The binder covers a broad, mostly polar face of its target, a DUF4304 domain-containing protein from Pectobacterium parmentieri. Exposed β-strands form the floor of this face. On one side lie arginine-bearing helices, and on the other are helices and a loop that supply tryptophan, phenylalanine, asparagine, aspartate and lysine side chains. The surface therefore offers positive charge, aromatic area and free backbone groups.

The structures described here were computed, and so was every effect on binding; nothing was measured in an experiment.

Target sequence: MKKSSKEIIETIVDVINPFFINNEFSLRNKRFFELDVDGGYKYQYEIVTSKNKGYFSLSLRLNLLNKSLMCPVNNVLEKTLKDERYKHPPNWSDKDIEDSIKSRLSNSTVASLSDWRRFKDDNEPLDEFRKRFSIWMCVFDELDEVVNWRVQVIKSANYSLNWFSSVSNEDWIIENTFYPSLVILKMKDDDRILSKYKDVFLKSRDKQEVELFFEHLVS

Starting binder, 63 residues: MFSKEEMKELAEKALDKLEKNDYPIYDPDYHDDIELLQRIISGGIPDSKKDRDDFKSILKSLL

A model of the two together, with the target as the first chain:
Amino acid sequence: MKKSSKEIIETIVDVINPFFINNEFSLRNKRFFELDVDGGYKYQYEIVTSKNKGYFSLSLRLNLLNKSLMCPVNNVLEKTLKDERYKHPPNWSDKDIEDSIKSRLSNSTVASLSDWRRFKDDNEPLDEFRKRFSIWMCVFDELDEVVNWRVQVIKSANYSLNWFSSVSNEDWIIENTFYPSLVILKMKDDDRILSKYKDVFLKSRDKQEVELFFEHLVS
Amino acid sequence: MFSKEEMKELAEKALDKLEKNDYPIYDPDYHDDIELLQRIISGGIPDSKKDRDDFKSILKSLL
Repeated sequence: MKKSSKEIIETIVDVINPFFINNEFSLRNKRFFELDVDGGYKYQYEIVTSKNKGYFSLSLRLNLLNKSLMCPVNNVLEKTLKDERYKHPPNWSDKDIEDSIKSRLSNSTVASLSDWRRFKDDNEPLDEFRKRFSIWMCVFDELDEVVNWRVQVIKSANYSLNWFSSVSNEDWIIENTFYPSLVILKMKDDDRILSKYKDVFLKSRDKQEVELFFEHLVS
Repeated sequence: MFSKEEMKELAEKALDKLEKNDYPIYDPDYHDDIELLQRIISGGIPDSKKDRDDFKSILKSLL
């Protein structure tokens, strides 16, 4: 009998819940394993499923949350996204724009890891890598089609602890994020802020947003 | 318009291009694009207007 999206999540949770409980995480909303740590950070291991026409999709997402950091980030972002000079996609209705802004401003996520390709060895073909590591992003009709999925999901939980510990610090955030890094540097009155802004501007796909964000941040 | 295999090939090229451009892989504002490309690479056909439009937008900007 075919499992529902809820049953797929429950099956995965049953396998990794002992690991996360032993590491002091708690289960929230049947799909998030969370741990509050020093500095206002929260570690979040997220299981995402969707039912599509003819398949299920499954992804694992690692999120670093911090409300006290993201509050000032979102305050500057609100001014940016509501600035009359900012051009939203031309095919969006007023409702689409309003929903998008609301969604972005409710975000307490400082950083996420969802690009599973970073775990691939340089010389390893992608199709061979997927045989051992597909659980991070896979599609299936039934979960048991994913080769060794129990072993893979346990490994993903172990990897998450290493990632969380490596990223839950200000220096990493300054180096590896866009808007959170600019806000931290501004709050510290740190001379690096201009060089970081130039780097963020060069790397961003939405240069107008970045320019307006920085303008609002420093005014 | 694109076959399943064509979409996988295009998604792989797009993801490779993002990596070469030093894409900010940890920024949550960008992870939806990465996840969409990875889902297509895994064989998931985009089946909503939003996903199809997002895929076309990514392809236009990178390829």

In the starting model, binder helix 1 ran beside target Arg117, where binder Leu15 packed and binder Asp16 and Glu19 formed salt bridges. Binder Tyr26, in helix 2, sat among target Leu113, Arg118, Trp163, Trp172 and Asn176. Binder helix 3 crossed the strands near target Ser57, Arg61 and Met137, and the loop after it reached target Asn52, Lys53 and Tyr55. Each candidate below was built on the current lead and compared with it.

### Candidate 1: L15P+S42E

In this model, L15P+S42E appeared to leave the binder worse at binding the target, and the starting design remained the current lead. In that design, binder Leu15 (helix 1) packed against target Arg117, while binder Ser42 (helix 3) hydrogen-bonded to the backbone of target Met137 and packed against target Val139. The candidate's placement was too uncertain for its new contacts to be read. Proline tends to disrupt helices, which may have contributed, but the pair does not show which mutation mattered.

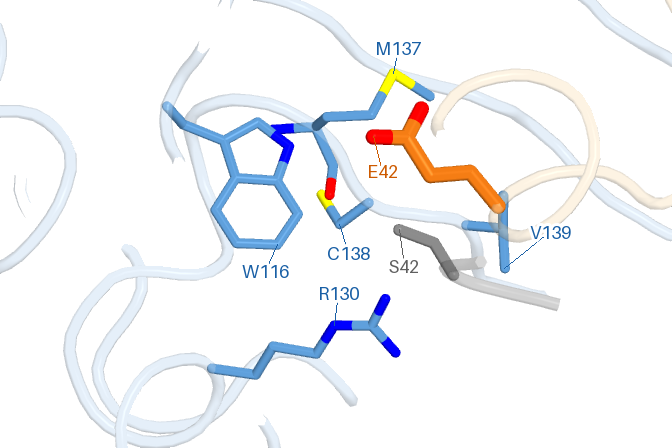
S42E, with the old side chain in gray, the new one in orange and target residues including Arg130, Met137 and Val139 in blue, the variant being laid onto the earlier design's pose. Throughout, dashed lines are the polar contacts of just the one model drawn; the text counts only contacts that most of the models share.

### Candidate 2: P28T

Where P28T was made, the binder's predicted affinity was preserved, with no clear difference from the current lead, which stayed as it was. Binder residue 28, in helix 3, packed against target Thr109 both as proline and as threonine. Nearby changes were small: binder Gln38 gained packing on target Asp115, and binder Asp22 lost packing on target Lys203. Both side chains are compact, which probably explains why the exchange was tolerated.

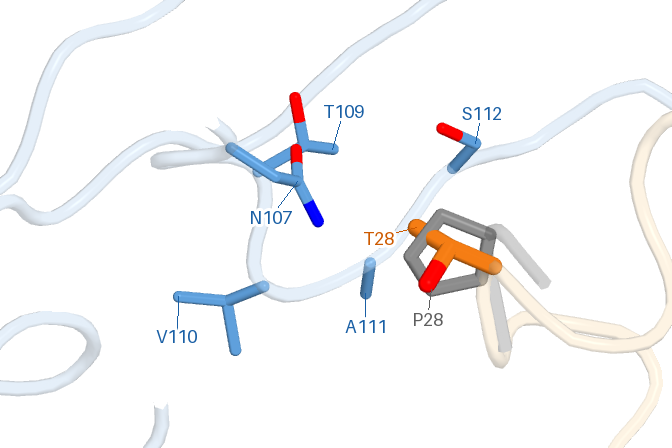
P28T beside target Asn107, Thr109, Val110, Ala111 and Ser112.

### Candidate 3: P24Y

The predicted binding call for P24Y against the target was a large gain, and the mutation was carried forward in a new current lead. Binder Pro24, in helix 2, had packed only against target Phe178. Tyr24 kept that contact, added packing on target Arg205, and hydrogen-bonded to the backbone of target Lys203 and Arg205. Binder Asn21 also gained a hydrogen bond to the Lys203 backbone, although binder Asp22 lost its salt bridge with Lys203. Tyrosine's larger, aromatic and partly polar side chain plausibly suited this mixed surface better than proline.

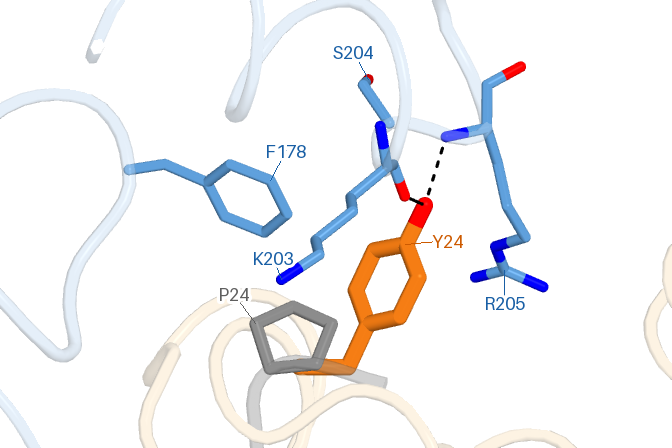
P24Y beside target Phe178, Lys203, Ser204 and Arg205.

### Candidate 4: Y23Q+R39V

Under Y23Q+R39V, predicted binding to the target was far worse, and the P24Y design remained the current lead. Binder Tyr23, in helix 2, had packed against target Asn176, Phe178, Asp199, Val200 and Lys203 and hydrogen-bonded to target Lys196 and Asp199. Gln23 retained only a marginal contact with Lys203. In helix 3, binder Arg39 had packed against target Tyr55, Ser57 and Met137; Val39 kept only Met137. Both replacements were smaller and covered less of the target, a likely reason for the drop, but their shares cannot be separated.

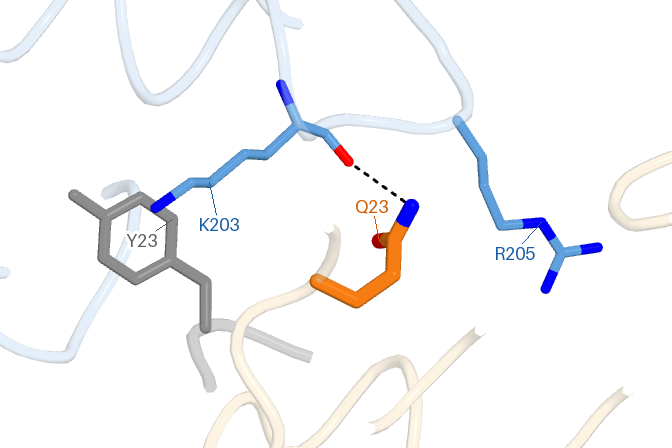
Y23Q near target Lys203 and Arg205, with the old binder laid onto the new pose.

### Candidate 5: Y26I

In this model, Y26I appeared to leave the binder far worse at binding the target, so the current lead was unchanged. Binder Tyr26, in helix 2, had packed against target Leu113, Trp163, Trp172 and Asn176, hydrogen-bonded to target Arg118, and shared a backbone-to-backbone hydrogen bond with target Ser112. Ile26 lost all of these and packed against target Phe178 instead. Isoleucine is greasy but has neither an aromatic ring nor a hydroxyl, which probably made it a poor substitute here.

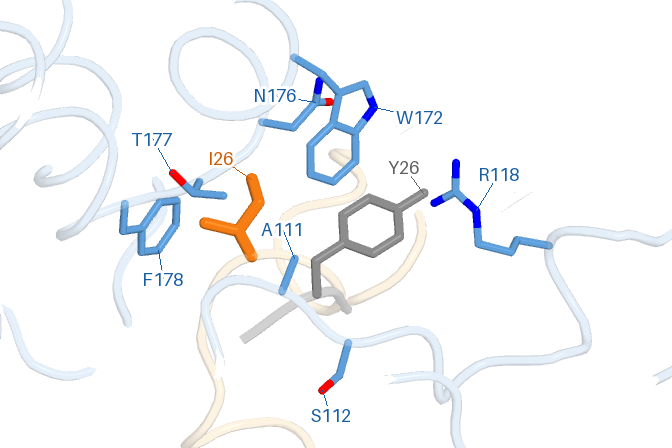
Y26I among target Ser112, Arg118, Trp172, Asn176 and Phe178.

### Candidate 6: Y23D+I25V

Where Y23D+I25V was made, the binder's predicted affinity slipped by a large margin, and the current lead stood. Asp23 had only a slight contact with target Lys203 in place of tyrosine's wide packing and its hydrogen bonds to target Lys196 and Asp199. Binder residue 25, also in helix 2, had made only light contact with target Ser112 and Leu113, and as valine it made none that lasted. The lost tyrosine contacts are the larger change and may account for much of the decline, although I25V was not tested alone.

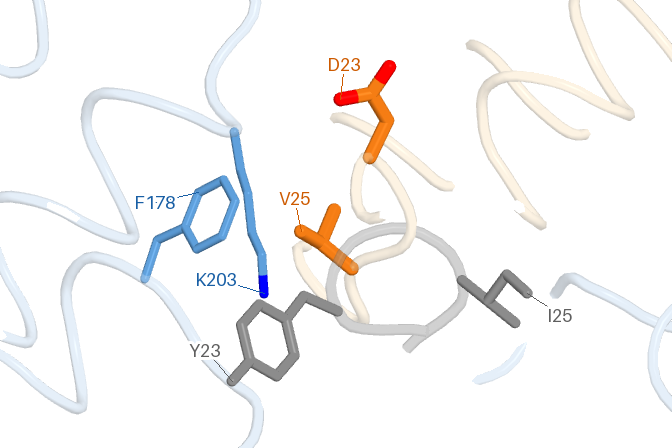
Y23D and I25V near target Phe178 and Lys203, with the old binder laid onto the new pose.

### Candidate 7: D47N

The predicted binding call for D47N against the target was no clear change, and the current lead was retained. Binder residue 47 lies in the loop after helix 3. As aspartate and as asparagine alike, it hydrogen-bonded to the backbone of target Lys53 and packed against that residue. The negative charge therefore seems to have mattered little, since the polar contact survived without it.

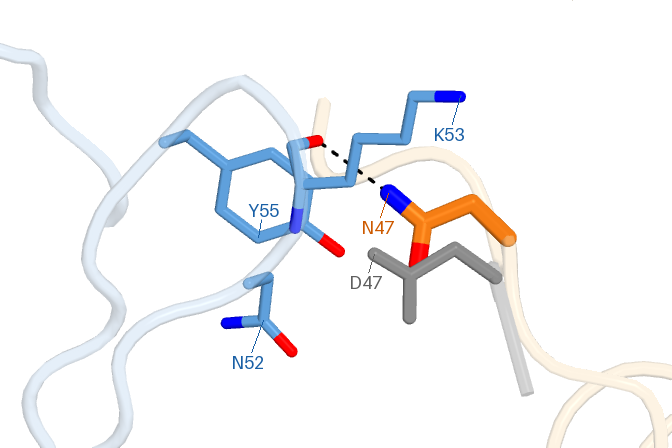
D47N beside target Asn52, Lys53 and Tyr55.

### Candidate 8: L15V+R39Q

Under L15V+R39Q, predicted binding to the target was far worse, and the current lead was kept. Val15 still packed against target Arg117, as binder Leu15 had. Gln39 retained packing on target Ser57 but lost target Tyr55 and Met137, both of which binder Arg39 had covered. Binder Asp47 also lost its packing on target Lys53. The shorter side chain at 39 is one plausible cause, but the smaller one at 15 cannot be excluded.

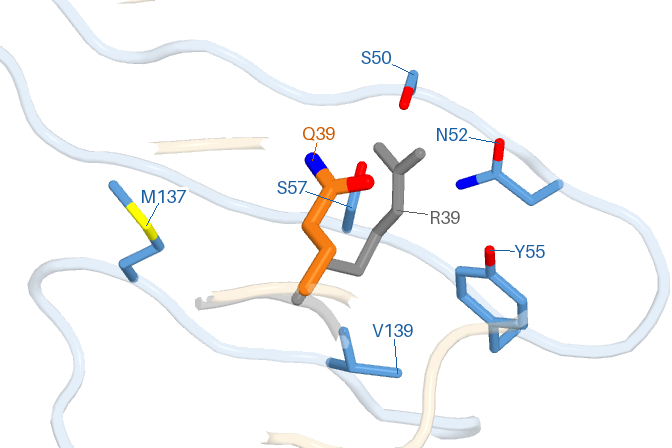
R39Q among target Tyr55, Ser57, Met137 and neighboring strand residues.

### Candidate 9: N21F+Y23D

In this model, N21F+Y23D appeared to leave the binder far worse at binding the target, and the current lead did not change. Binder Asn21, in the loop before helix 2, had hydrogen-bonded to the backbone of target Lys203 and packed against that residue; Phe21 kept only the packing. Asp23 gained a salt bridge with Lys203 and still packed against target Asn176, but lost the rest of tyrosine's packing and sat close to target Asp199. Two negative charges in proximity would be expected to repel, a possible contributor to a loss that the two mutations share.

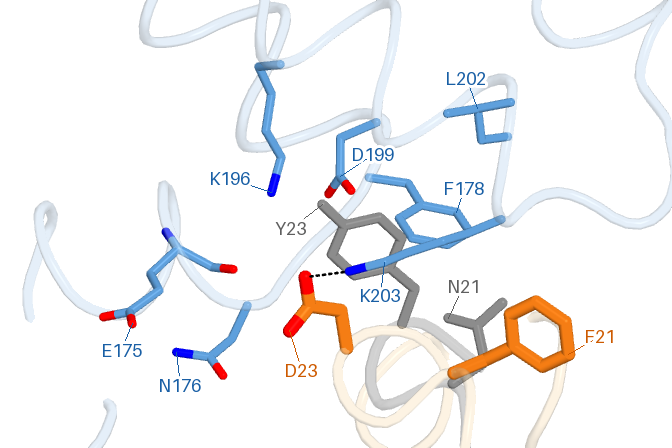
N21F and Y23D among target Asn176, Phe178, Lys196, Asp199 and Lys203.

### Candidate 10: L15K

Where L15K was made, the binder's predicted affinity slipped by a large margin, leaving the current lead in place. Binder Leu15 had packed against target Arg117, whereas Lys15 made only slight contact with target Met137, and the whole binder shifted. Binder Glu12 lost its salt bridge with target Arg130, and binder Arg39 lost packing on target Tyr55. New hydrogen bonds from binder Glu19 and His31 did not offset this in the prediction. Placing a positive lysine near the positive Arg117 was probably unfavorable.

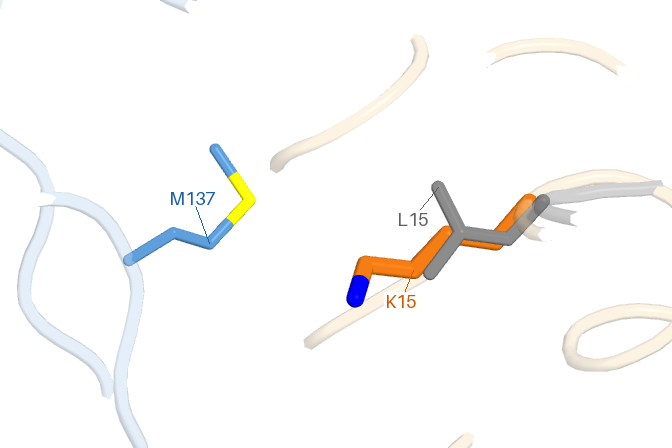
L15K near target Met137, with the old binder laid onto the new pose.

### Candidate 11: H31T+L62V

The predicted binding call for H31T+L62V against the target was a gain, and both mutations were carried into a new current lead alongside P24Y. Binder residue 31, in helix 3, packed against target Arg61 both as histidine and as threonine. Binder residue 62, in helix 4, had made no lasting contact as leucine and only brushed target Arg205 as valine. These contacts do not explain the improvement, and it cannot be assigned to either mutation.

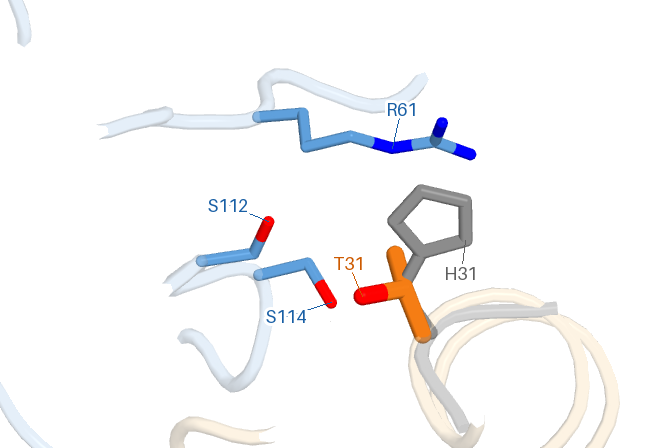
H31T beside target Arg61, Ser112 and Ser114.

### Candidate 12: Y26K

Under Y26K, predicted binding to the target was far worse, and the current lead held its place. Lys26 packed against target Ala111, Asn176 and Thr177, but tyrosine's packing on target Leu113, Trp163 and Trp172 was gone, as was the backbone pairing with target Ser112. The binder shifted, and binder Glu12 and Glu19 lost their salt bridges with target Arg130 and Arg117. A charged, non-aromatic side chain was probably a poor match for the tryptophan-lined site.

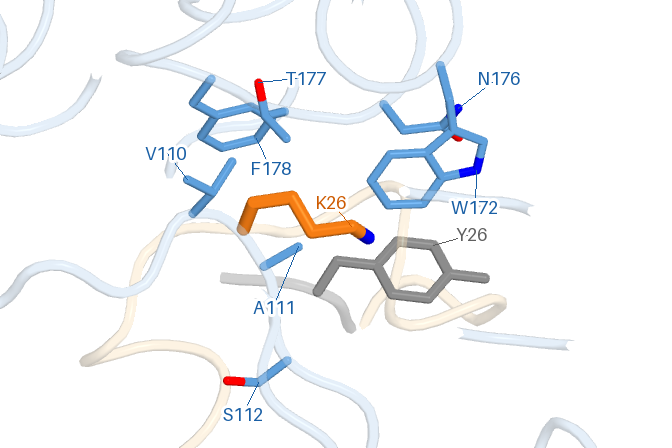
Y26K among target Ala111, Ser112, Trp172, Asn176 and Thr177.

### Candidate 13: Y24Q

In this model, Y24Q appeared to leave the binder about as good at binding the target as before, and the current lead kept Tyr24. Gln24 still packed against target Phe178 and hydrogen-bonded to the backbone of target Lys203, but lost both contacts with target Arg205. Glutamine is also polar and fairly long, so the contacts it kept may have been enough.

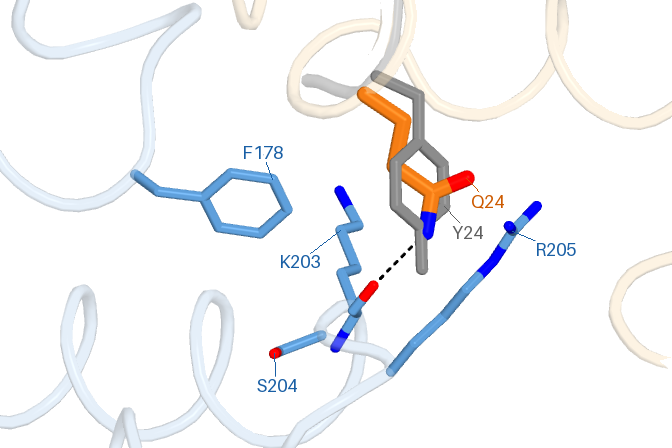
Y24Q beside target Phe178, Lys203, Ser204 and Arg205.

### Candidate 14: D16Y

Where D16Y was made, the binder's predicted affinity was essentially preserved, and the current lead remained. Binder Asp16, in helix 1, had formed a salt bridge with target Arg117; Tyr16 made no lasting contact. The salt bridge between binder Glu12 and target Arg130 was also lost, as was the hydrogen bond from binder Ser42 to the Met137 backbone. Binder Glu19 still paired with Arg117, which may have made the charge at 16 partly redundant.

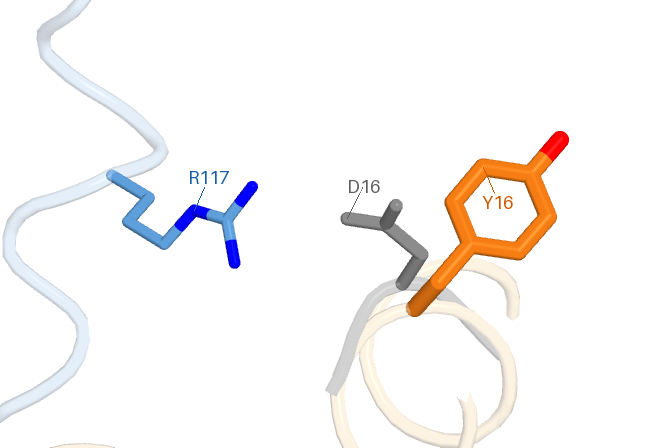
D16Y near target Arg117.

### Candidate 15: K20E+T31Q

The predicted binding call for K20E+T31Q against the target was a gain, and both mutations were carried forward in a new current lead. Binder residue 20, in helix 1, had no lasting target contact as lysine or as glutamate. Gln31 kept Thr31's packing on target Arg61, added packing on target Ser112, and hydrogen-bonded to both the side chain and the backbone of target Ser114. Glutamine's longer polar side chain offers a plausible reason for the gain, but a contribution from K20E was not ruled out.

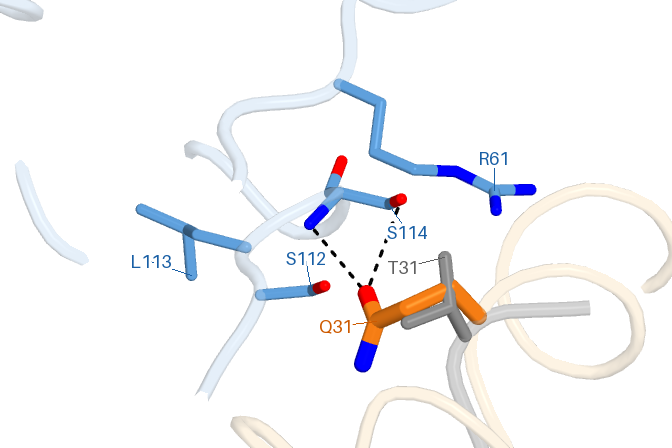
T31Q among target Arg61, Ser112, Leu113 and Ser114.

### Candidate 16: Y26D

Under Y26D, predicted binding to the target was far worse, so the current lead was not replaced. Asp26 packed against target Thr177 and Phe178 and hydrogen-bonded to the Phe178 backbone, but lost tyrosine's contacts with target Ser112, Leu113, Trp163, Trp172 and Asn176. The binder shifted, and binder Tyr23 lost packing on Asn176 and Thr177. A small, negatively charged side chain probably could not replace the aromatic one.

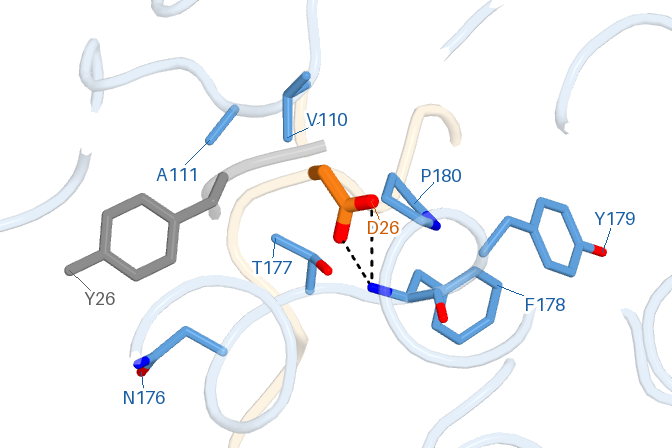
Y26D among target Ala111, Asn176, Thr177 and Phe178.

### Candidate 17: S61T

In this model, S61T appeared to leave the binder neither clearly better nor clearly worse at binding the target, and the current lead was unchanged. The backbone of binder Ser61, in helix 4, had hydrogen-bonded to target Arg205. Thr61 lost that bond and made only slight contact with the same residue. The two side chains are chemically similar, and the bond's loss seems to have cost little.

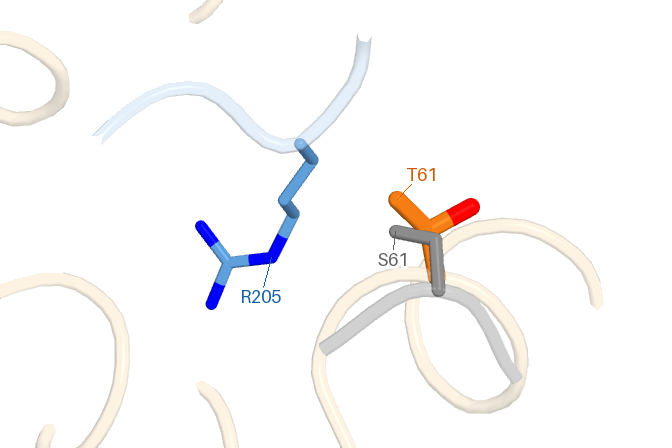
S61T beside target Arg205.

### The overall best design

The best design overall was the lead set by K20E+T31Q. Relative to the start it carried K20E, P24Y, H31Q and L62V, and its predicted binding was far better.

Final binder: MFSKEEMKELAEKALDKLEENDYYIYDPDYQDDIELLQRIISGGIPDSKKDRDDFKSILKSVL

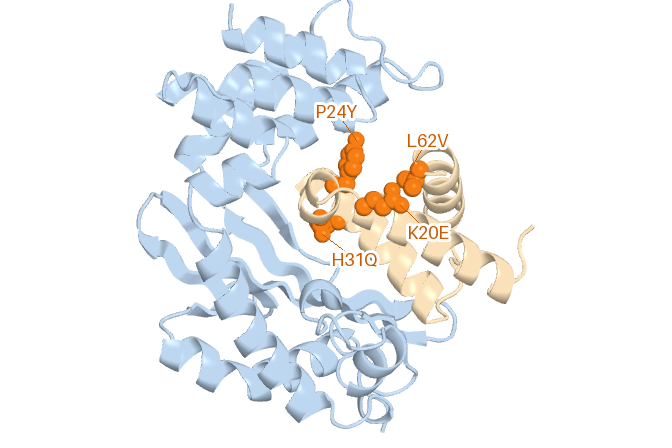
The whole final complex, with the target in pale blue, the binder in pale orange and the side chains that differ from the start as orange spheres.

### What this target wants from a binder

The predictions favored an aromatic anchor in binder helix 2. Tyr26 was the clearest requirement: isoleucine, lysine and aspartate each failed there alone, so greasiness or charge did not replace tyrosine's contacts with target Leu113, Trp163 and Trp172. Tyr23 also appeared important beside target Asn176, Phe178, Asp199 and Lys203, although its glutamine and aspartate replacements were always tested with a second mutation. Position 24 favored a longer side chain with polar character, either tyrosine or glutamine, over proline.

On helix 1, position 15 favored leucine against target Arg117. Lysine there was strongly disfavored, while the evidence against proline and valine came from pairs. On helix 3, Arg39 was probably worth keeping for its reach across target Tyr55, Ser57 and Met137, again on paired evidence. Glutamine at 31 looked useful near target Arg61 and Ser114, with the same caution.

Positions 16, 28, 47 and 61 tolerated the single changes tried. The predictions therefore favor preserving the helix 2 tyrosines and Leu15 first, avoiding added positive charge beside Arg117 and small or acidic replacements at 23 and 26, and exploring more freely at the tolerant positions.